Editing a nanobody against a HypC/HupF chaperone

The surface this nanobody covers is a patch of short strands and their connecting loops, where hydrophobic side chains lie beside acidic ones. It belongs to the hydrogenase assembly chaperone HypC/HupF from Thermoprotei. All structures and outcomes here come from a structural model, so they are plausible predictions that no experiment has checked.

Target sequence: MGVPGRVVKILEEGLALVDFGGIQREVDVSFIPDVKPGDYVVVHAGVAVSRLDPQAAEEALQAWRRLLDEMDRLIEERLSEVESSARS

Starting nanobody: QVQLVESGGGLVQAGGSLRLSCAASGLTSSISVMGWFRQAPGKEREFVAAISRLGSTLYADSVKGRFTISRDNSKNTQYLQMNSLKPEDTAVYYCAAQAKGRGFGNRDDLYWGQGTQVTVSS

The two are predicted to dock like this:
Amino acid sequence: MGVPGRVVKILEEGLALVDFGGIQREVDVSFIPDVKPGDYVVVHAGVAVSRLDPQAAEEALQAWRRLLDEMDRLIEERLSEVESSARS
Amino acid sequence: QVQLVESGGGLVQAGGSLRLSCAASGLTSSISVMGWFRQAPGKEREFVAAISRLGSTLYADSVKGRFTISRDNSKNTQYLQMNSLKPEDTAVYYCAAQAKGRGFGNRDDLYWGQGTQVTVSS
Repeated sequence: MGVPGRVVKILEEGLALVDFGGIQREVDVSFIPDVKPGDYVVVHAGVAVSRLDPQAAEEALQAWRRLLDEMDRLIEERLSEVESSARS
Repeated sequence: QVQLVESGGGLVQAGGSLRLSCAASGLTSSISVMGWFRQAPGKEREFVAAISRLGSTLYADSVKGRFTISRDNSKNTQYLQMNSLKPEDTAVYYCAAQAKGRGFGNRDDLYWGQGTQVTVSS
């Protein structure tokens, strides 16, 4: 599953610093032609696999954040259900 | 400025394995990505696998889990290990290389080998 990010700067040929909504990581961008700061990329396992247009990228990042928040809530609900069952 | 030489093609029964090699010579320090494409009769050339200088890999969905690309940077050579071969894998396999900063999708900047035939019989 790929995660959208924004290229912050080029560290060296093939390697970029990419921002994932406040968390920055080094990413191999060798497969993306002419990558520049400000580009949006989809990243999987430390590798940029495609380029995104900026508007779609911002929407995907916001959806990704909401998904992670919802997963945290579902995990908390499951723990509460397990605790209730153990008492019954 | 870069020359690519493939080897390792041949005839194999379905379920078998082959290992392709591609050696690069010339201005090899300018190569950022190496990989393989294939072309079956009557079809367009399609992407198979790629490996960056940093060691990152990409695979076409049709070969993921069966093929492994690797690279020996000291020899400027890449390898494609093809396992669990199927008749659908029958094609001419082309080694390809991309110059630094150009990405792998820009075919005008690719260097190509001559191709090696892989035939998988059922």

Residues are numbered sequentially along each chain, with no antibody numbering scheme. At the start, the binder's V33 in CDR1 rests on target S30 and F31. CDR2 supplies the other main contacts, through A50, S52, L54, S56 and L58, reaching target L15, D28, F31, V47 and V49. Each step edits the binder and is compared with the running best, which is initially this starting design.

1. Problem: L54 in CDR2 lies against target L15 and D28. What happens with L54S? Solution: Predicted affinity decreases sharply, and the model cannot place the binder with confidence. Serine is short and polar, so it probably leaves bare the hydrophobic surface that leucine covers.

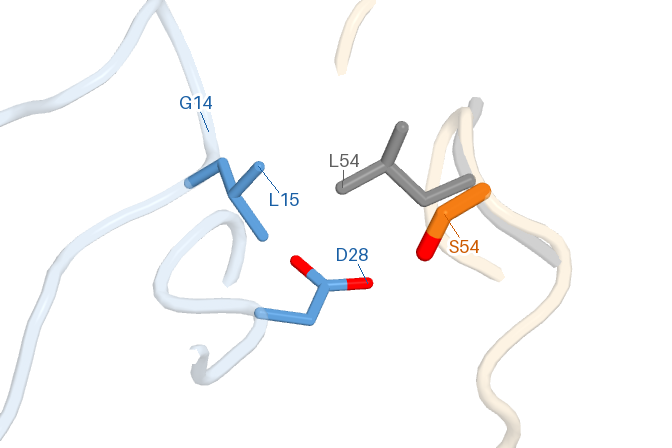
L54S overlaid on the earlier pose near target G14, L15 and D28, with the old side chain gray, the new one orange and the target's residues blue. These views use one predicted model apiece and draw its polar contacts as dashes; some don't hold up in repeat predictions, and the text doesn't count them.

2. Problem: G101 in CDR3 only grazes target D34. How does G101D fare? Solution: Computed binding goes down, and no reliable pose emerges. The loop may need the flexibility of glycine here, and bringing one aspartate toward another could add repulsion.

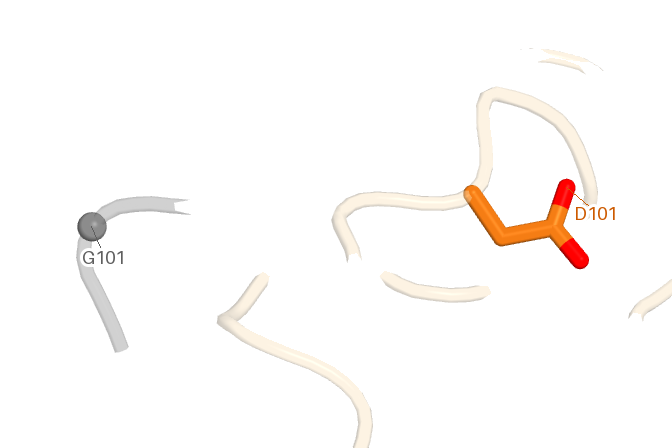
G101D overlaid on the earlier pose, with no target residue close enough to draw.

3. Problem: S56 in CDR2 hydrogen bonds to target D28 and also touches F31 and V47, while K100 in CDR3 brushes target E13. What do S56W and K100Y do together? Solution: The modelled interaction gets much weaker, leaving the pose uncertain. Tryptophan removes the serine hydroxyl and may crowd the site, and tyrosine removes a positive charge near a glutamate. Either could be responsible.

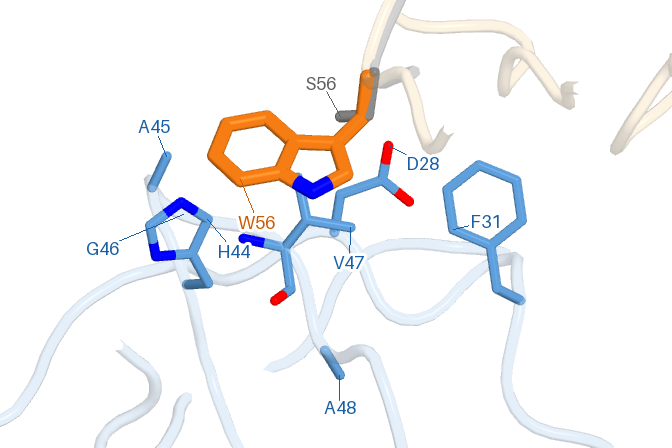
S56W overlaid on the earlier pose, among target residues including D28, F31, H44 and V47.

4. Problem: In CDR3, R102 skims target P33, and G103 lightly touches the target loop from S30 to P33. What follows from R102I with G103L? Solution: The pair is computed to be unfavorable, with no dependable placement of the binder. Two branched hydrophobic residues may fit poorly or change the shape of CDR3, though their effects cannot be separated.

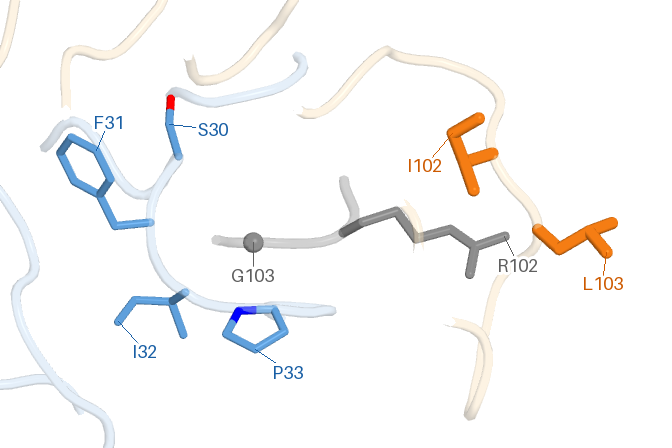
R102I and G103L overlaid on the earlier pose beside target S30, F31, I32 and P33.

5. Problem: S52 in CDR2 hydrogen bonds to target D28 and rests on F31, while F104 in CDR3 has only glancing contact with target S30 and F31. What is the effect of S52R plus F104W? Solution: Predicted binding is far weaker, and the model settles on no trustworthy pose. Both side chains grow, so crowding is plausible, but this variant cannot show which edit matters.

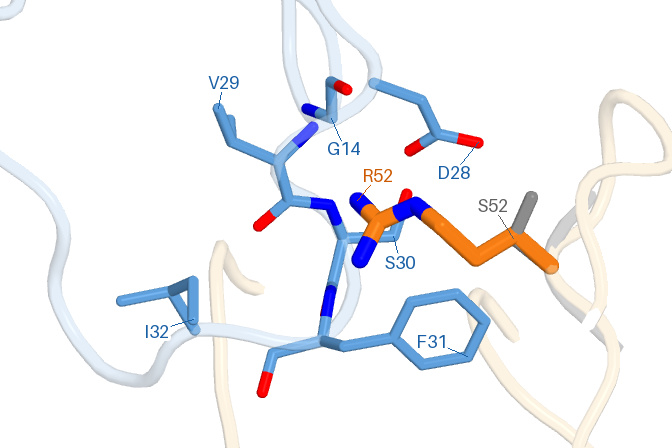
S52R overlaid on the earlier pose, near target residues including D28, S30 and F31.

6. Problem: What does S52R do alone, replacing the same serine that contacts target D28 and F31? Solution: Computed binding again drops steeply, without a credible pose. This edit is enough to account for step 5. Arginine can pair with aspartate in principle, but it is probably too long for a spot where serine already reaches D28.

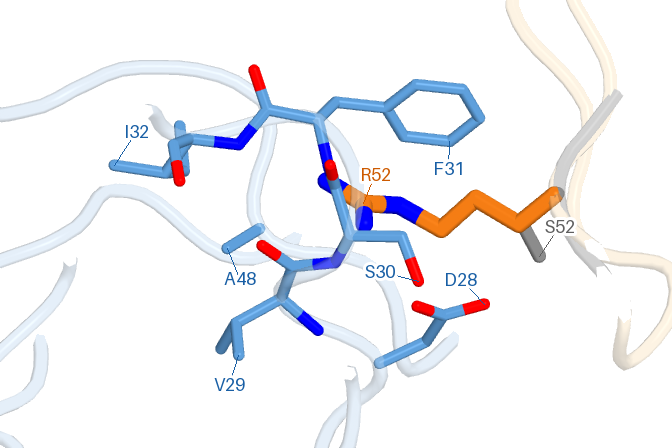
S52R overlaid on the earlier pose, surrounded by target D28, V29, S30, F31, I32 and A48.

7. Problem: The CDR3 glycines G101 and G103 sit at the fringe of target D34 and of S30 to P33, respectively. How does the binder respond to G101L with G103F? Solution: Predicted affinity decreases greatly, and the binder's position becomes unclear. As in steps 2 and 4, a much larger residue has replaced glycine, which suggests limited room or a need for flexibility in this stretch.

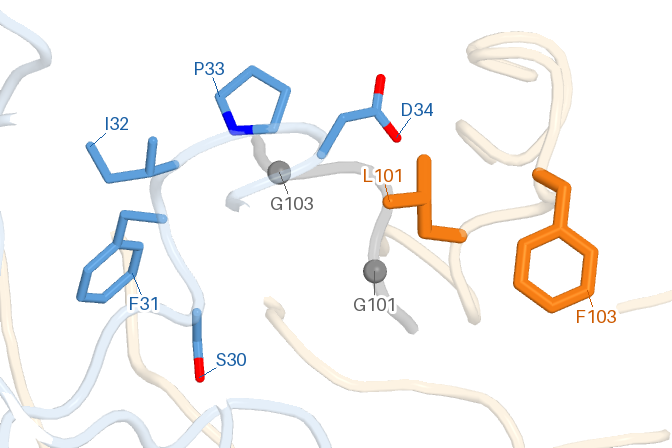
G101L and G103F overlaid on the earlier pose along target S30 to D34.

8. Problem: Neither G105 nor R107, both in CDR3, has a lasting contact with the target. What comes of G105F and R107P? Solution: The modelled interaction gets stronger, and both edits enter the running best. F105 lies against target F31, while P107 stays out of contact. Binder Q98 gains a hydrogen bond to the backbone of target S30. Binder L54 reaches target G14, and the contact with target V47 passes from S56 to L58. The aromatic pairing is a likely contributor, although proline might also help by stiffening the loop.

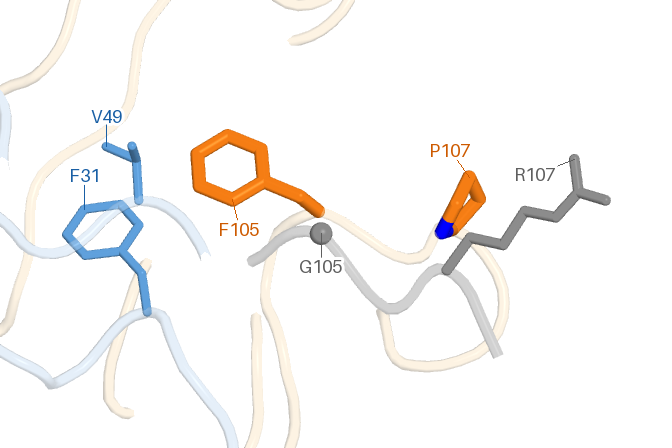
G105F and R107P, with the old binder overlaid on the new pose, near target F31 and V49.

9. Problem: Binder L54 now covers target G14, L15 and D28. What does L54Y change? Solution: Predicted binding is weaker. Tyrosine keeps those contacts and adds a hydrogen bond to the backbone of target E13, and binder S56 regains target V47. However, binder L58 loses target V47 and V49, and K100 loses a salt bridge to E13. The ring seems to shift the binder at a net cost. Together with step 1, this suggests a site suited to the size and shape of leucine.

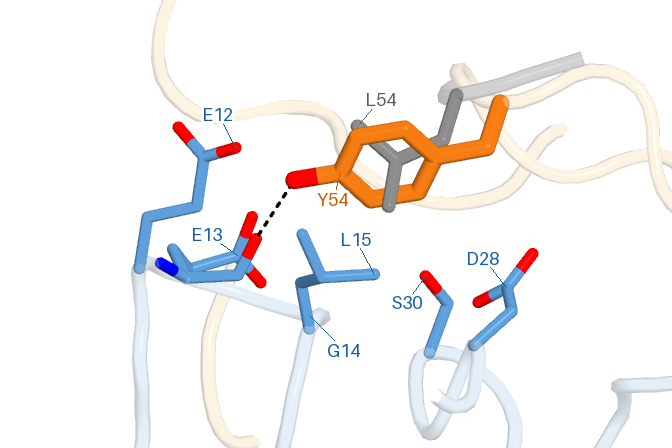
L54Y beside target E12, E13, G14, L15, D28 and S30.

10. Problem: Binder S52 still hydrogen bonds to target D28 and touches F31. How does S52Y compare? Solution: The edit is computed to be strongly unfavorable, and no pose is convincing. Tyrosine keeps a hydroxyl but carries it much farther from the backbone. As with arginine, lack of space is the likely explanation.

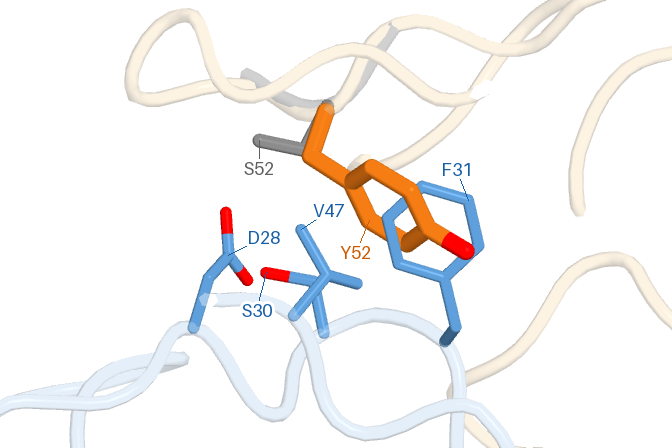
S52Y overlaid on the earlier pose near target D28, S30, F31 and V47.

11. Problem: F105 in CDR3 leans on target F31. What is the result of F105L? Solution: Computed binding goes down. Leucine makes no persistent target contact, binder L58 leaves target V47 and V49, and the salt bridge from K100 to target E13 disappears. New hydrogen bonds from the binder's G101 backbone to target E13 and D34 do not compensate. Hydrophobicity alone seems insufficient here, and the reach and flat face of the ring probably matter.

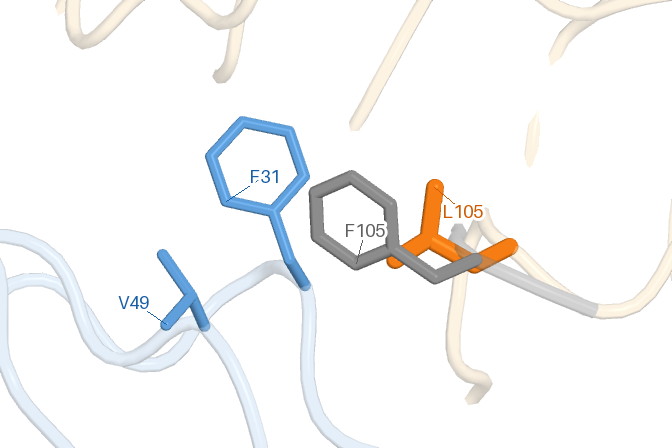
F105L near target F31 and V49.

12. Problem: The binder's S32 in CDR1 grazes target S30, and its G103 grazes target F31 and P33. Where do S32A and G103S lead? Solution: Predicted affinity increases, so this pair joins the running best. A32 keeps its light touch, and S103 also brushes target I32. Binder Q98 now rests on target F31 and F105 reaches target I32, while L54 loses its packing on target D28 and L58 leaves V49. These small substitutions may settle CDR3 against the target loop, but neither can be credited alone.

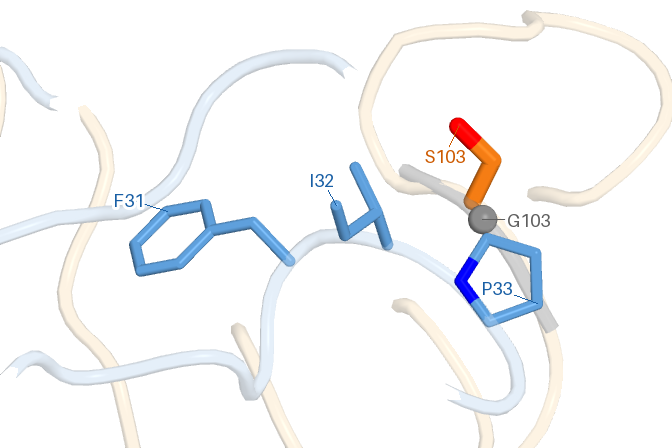
G103S beside target F31, I32 and P33.

13. Problem: Binder S103 skims target F31, I32 and P33, while F105 lies against target F31, I32 and V49. What do S103L and F105I do? Solution: The modelled interaction gets far weaker, and the pose can no longer be trusted. Added bulk at 103 echoes steps 4 and 7, and losing the ring at 105 echoes step 11, so both may contribute.

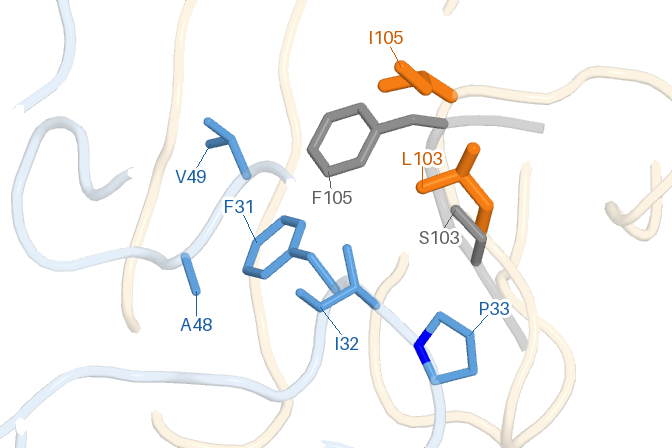
S103L and F105I overlaid on the earlier pose near target F31, I32, P33, A48 and V49.

14. Problem: Binder L54 sits on target G14 and L15, and S103 lightly meets target F31 to P33. How do L54V and S103G perform together? Solution: Predicted binding is much weaker. V54 only grazes target L15 and D28, and G103 no longer reaches I32. The contacts from binder Q98 to target F31 and from F105 to target I32, both gained in step 12, vanish. Valine may be too short, and serine may have been supporting CDR3, but the shares are unknown.

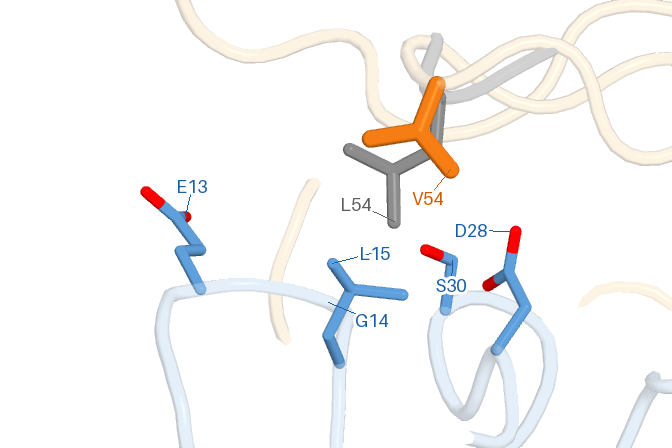
L54V near target E13, G14, L15, D28 and S30.

15. Problem: F104 in CDR3 now rests on target F31, and their backbones share a hydrogen bond. What does F104W do by itself? Solution: The edit is computed to be favorable and is carried into the running best. W104 keeps both interactions, while binder A50 loses touch with F31. The larger ring may cover F31 better, though the contacts do not establish why it helps. In step 5, on the starting design, S52R could have hidden any such benefit.

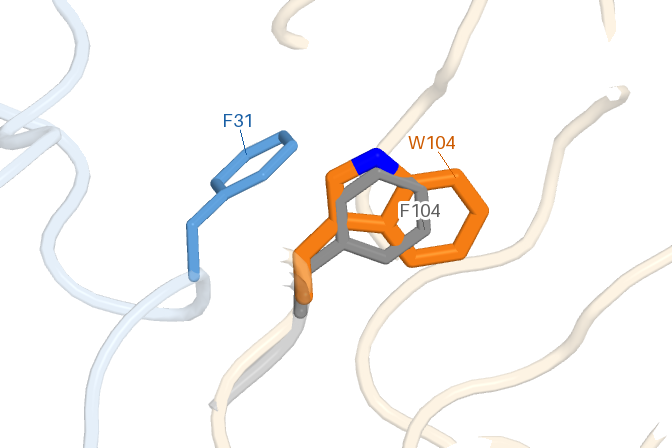
F104W next to target F31.

16. Problem: P107 and D109 in CDR3 have no regular contact with the target. What happens with P107R and D109E? Solution: Computed binding is about the same, and the running best stands. Neither new residue engages the target. Since arginine can return at 107, the gain in step 8 probably owes more to F105 than to proline.

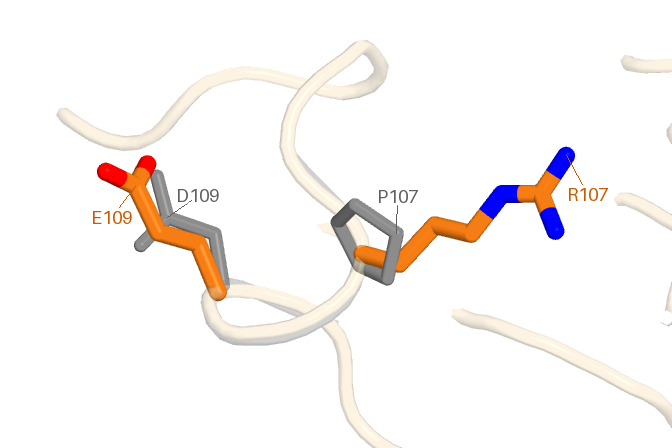
P107R and D109E, with no target residue close enough to draw.

17. Problem: Binder R102 brushes target S30 to P33, while P107 stays clear of the target. What is the effect of R102K with P107R? Solution: Predicted affinity is essentially unchanged, so neither edit is kept. K102 makes the same faint contacts and R107 makes no steady ones. One long, positive side chain appears able to stand in for another at 102.

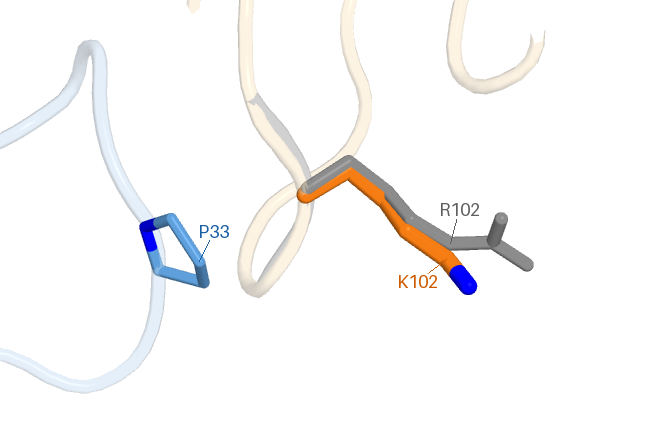
R102K near target P33.

18. Problem: A99 in CDR3 has no sustained target contact, and R102 skims target S30 to P33. How does A99L with R102K turn out? Solution: The modelled interaction holds about level, and the running best stays as it is. K102 again touches lightly, and L99 does not engage the target, so its extra hydrophobic surface probably has nothing there to cover.

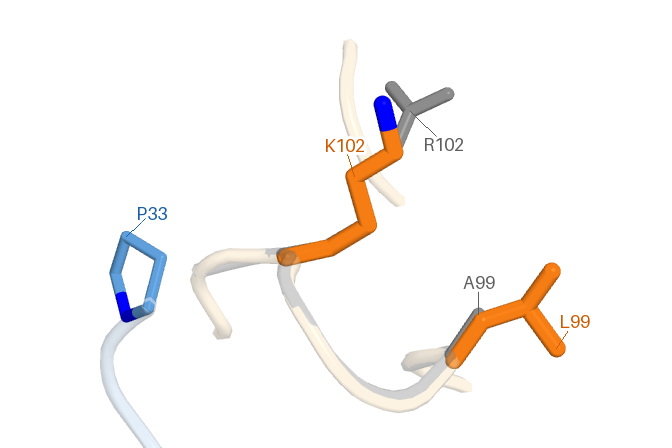
A99L and R102K, with target P33 nearby.

The best design overall comes from step 15 and carries S32A, G103S, F104W, G105F and R107P. Its predicted binding is far stronger than that of the starting design, and its interface is modelled with confidence.

Final nanobody: QVQLVESGGGLVQAGGSLRLSCAASGLTSSIAVMGWFRQAPGKEREFVAAISRLGSTLYADSVKGRFTISRDNSKNTQYLQMNSLKPEDTAVYYCAAQAKGRSWFNPDDLYWGQGTQVTVSS

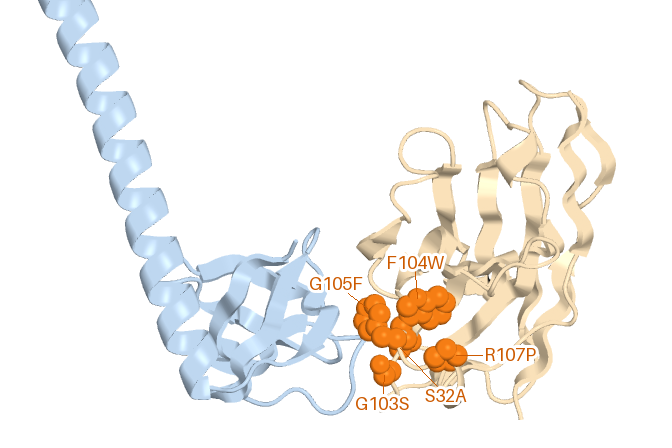
The whole final complex, with the target pale blue, the binder pale orange and the side chains that differ from the start as orange spheres.

What does this target want from a binder? The predictions favor surrounding target F31, which meets binder V33, S52, L58, Q98, W104 and F105. Aromatic rings suit 104 and 105: tryptophan at 104, whose backbone hydrogen bonds to F31, and phenylalanine at 105, which extends to target I32 and V49. Leucine is preferred at 54, over target G14 and L15, while binder L58 covers target V47.

Around this hydrophobic center, the favored design has small hydroxyl side chains at 52 and 56 bonding to target D28. Its Q98 bonds to the backbone of target S30, and its K100 forms a salt bridge with target E13. The predictions argue against large residues at 52, against serine, tyrosine and probably valine at 54, and against aliphatic replacements at 105. They also favor keeping glycine at 101 and a small residue at 103, although the evidence for 103 comes only from paired edits.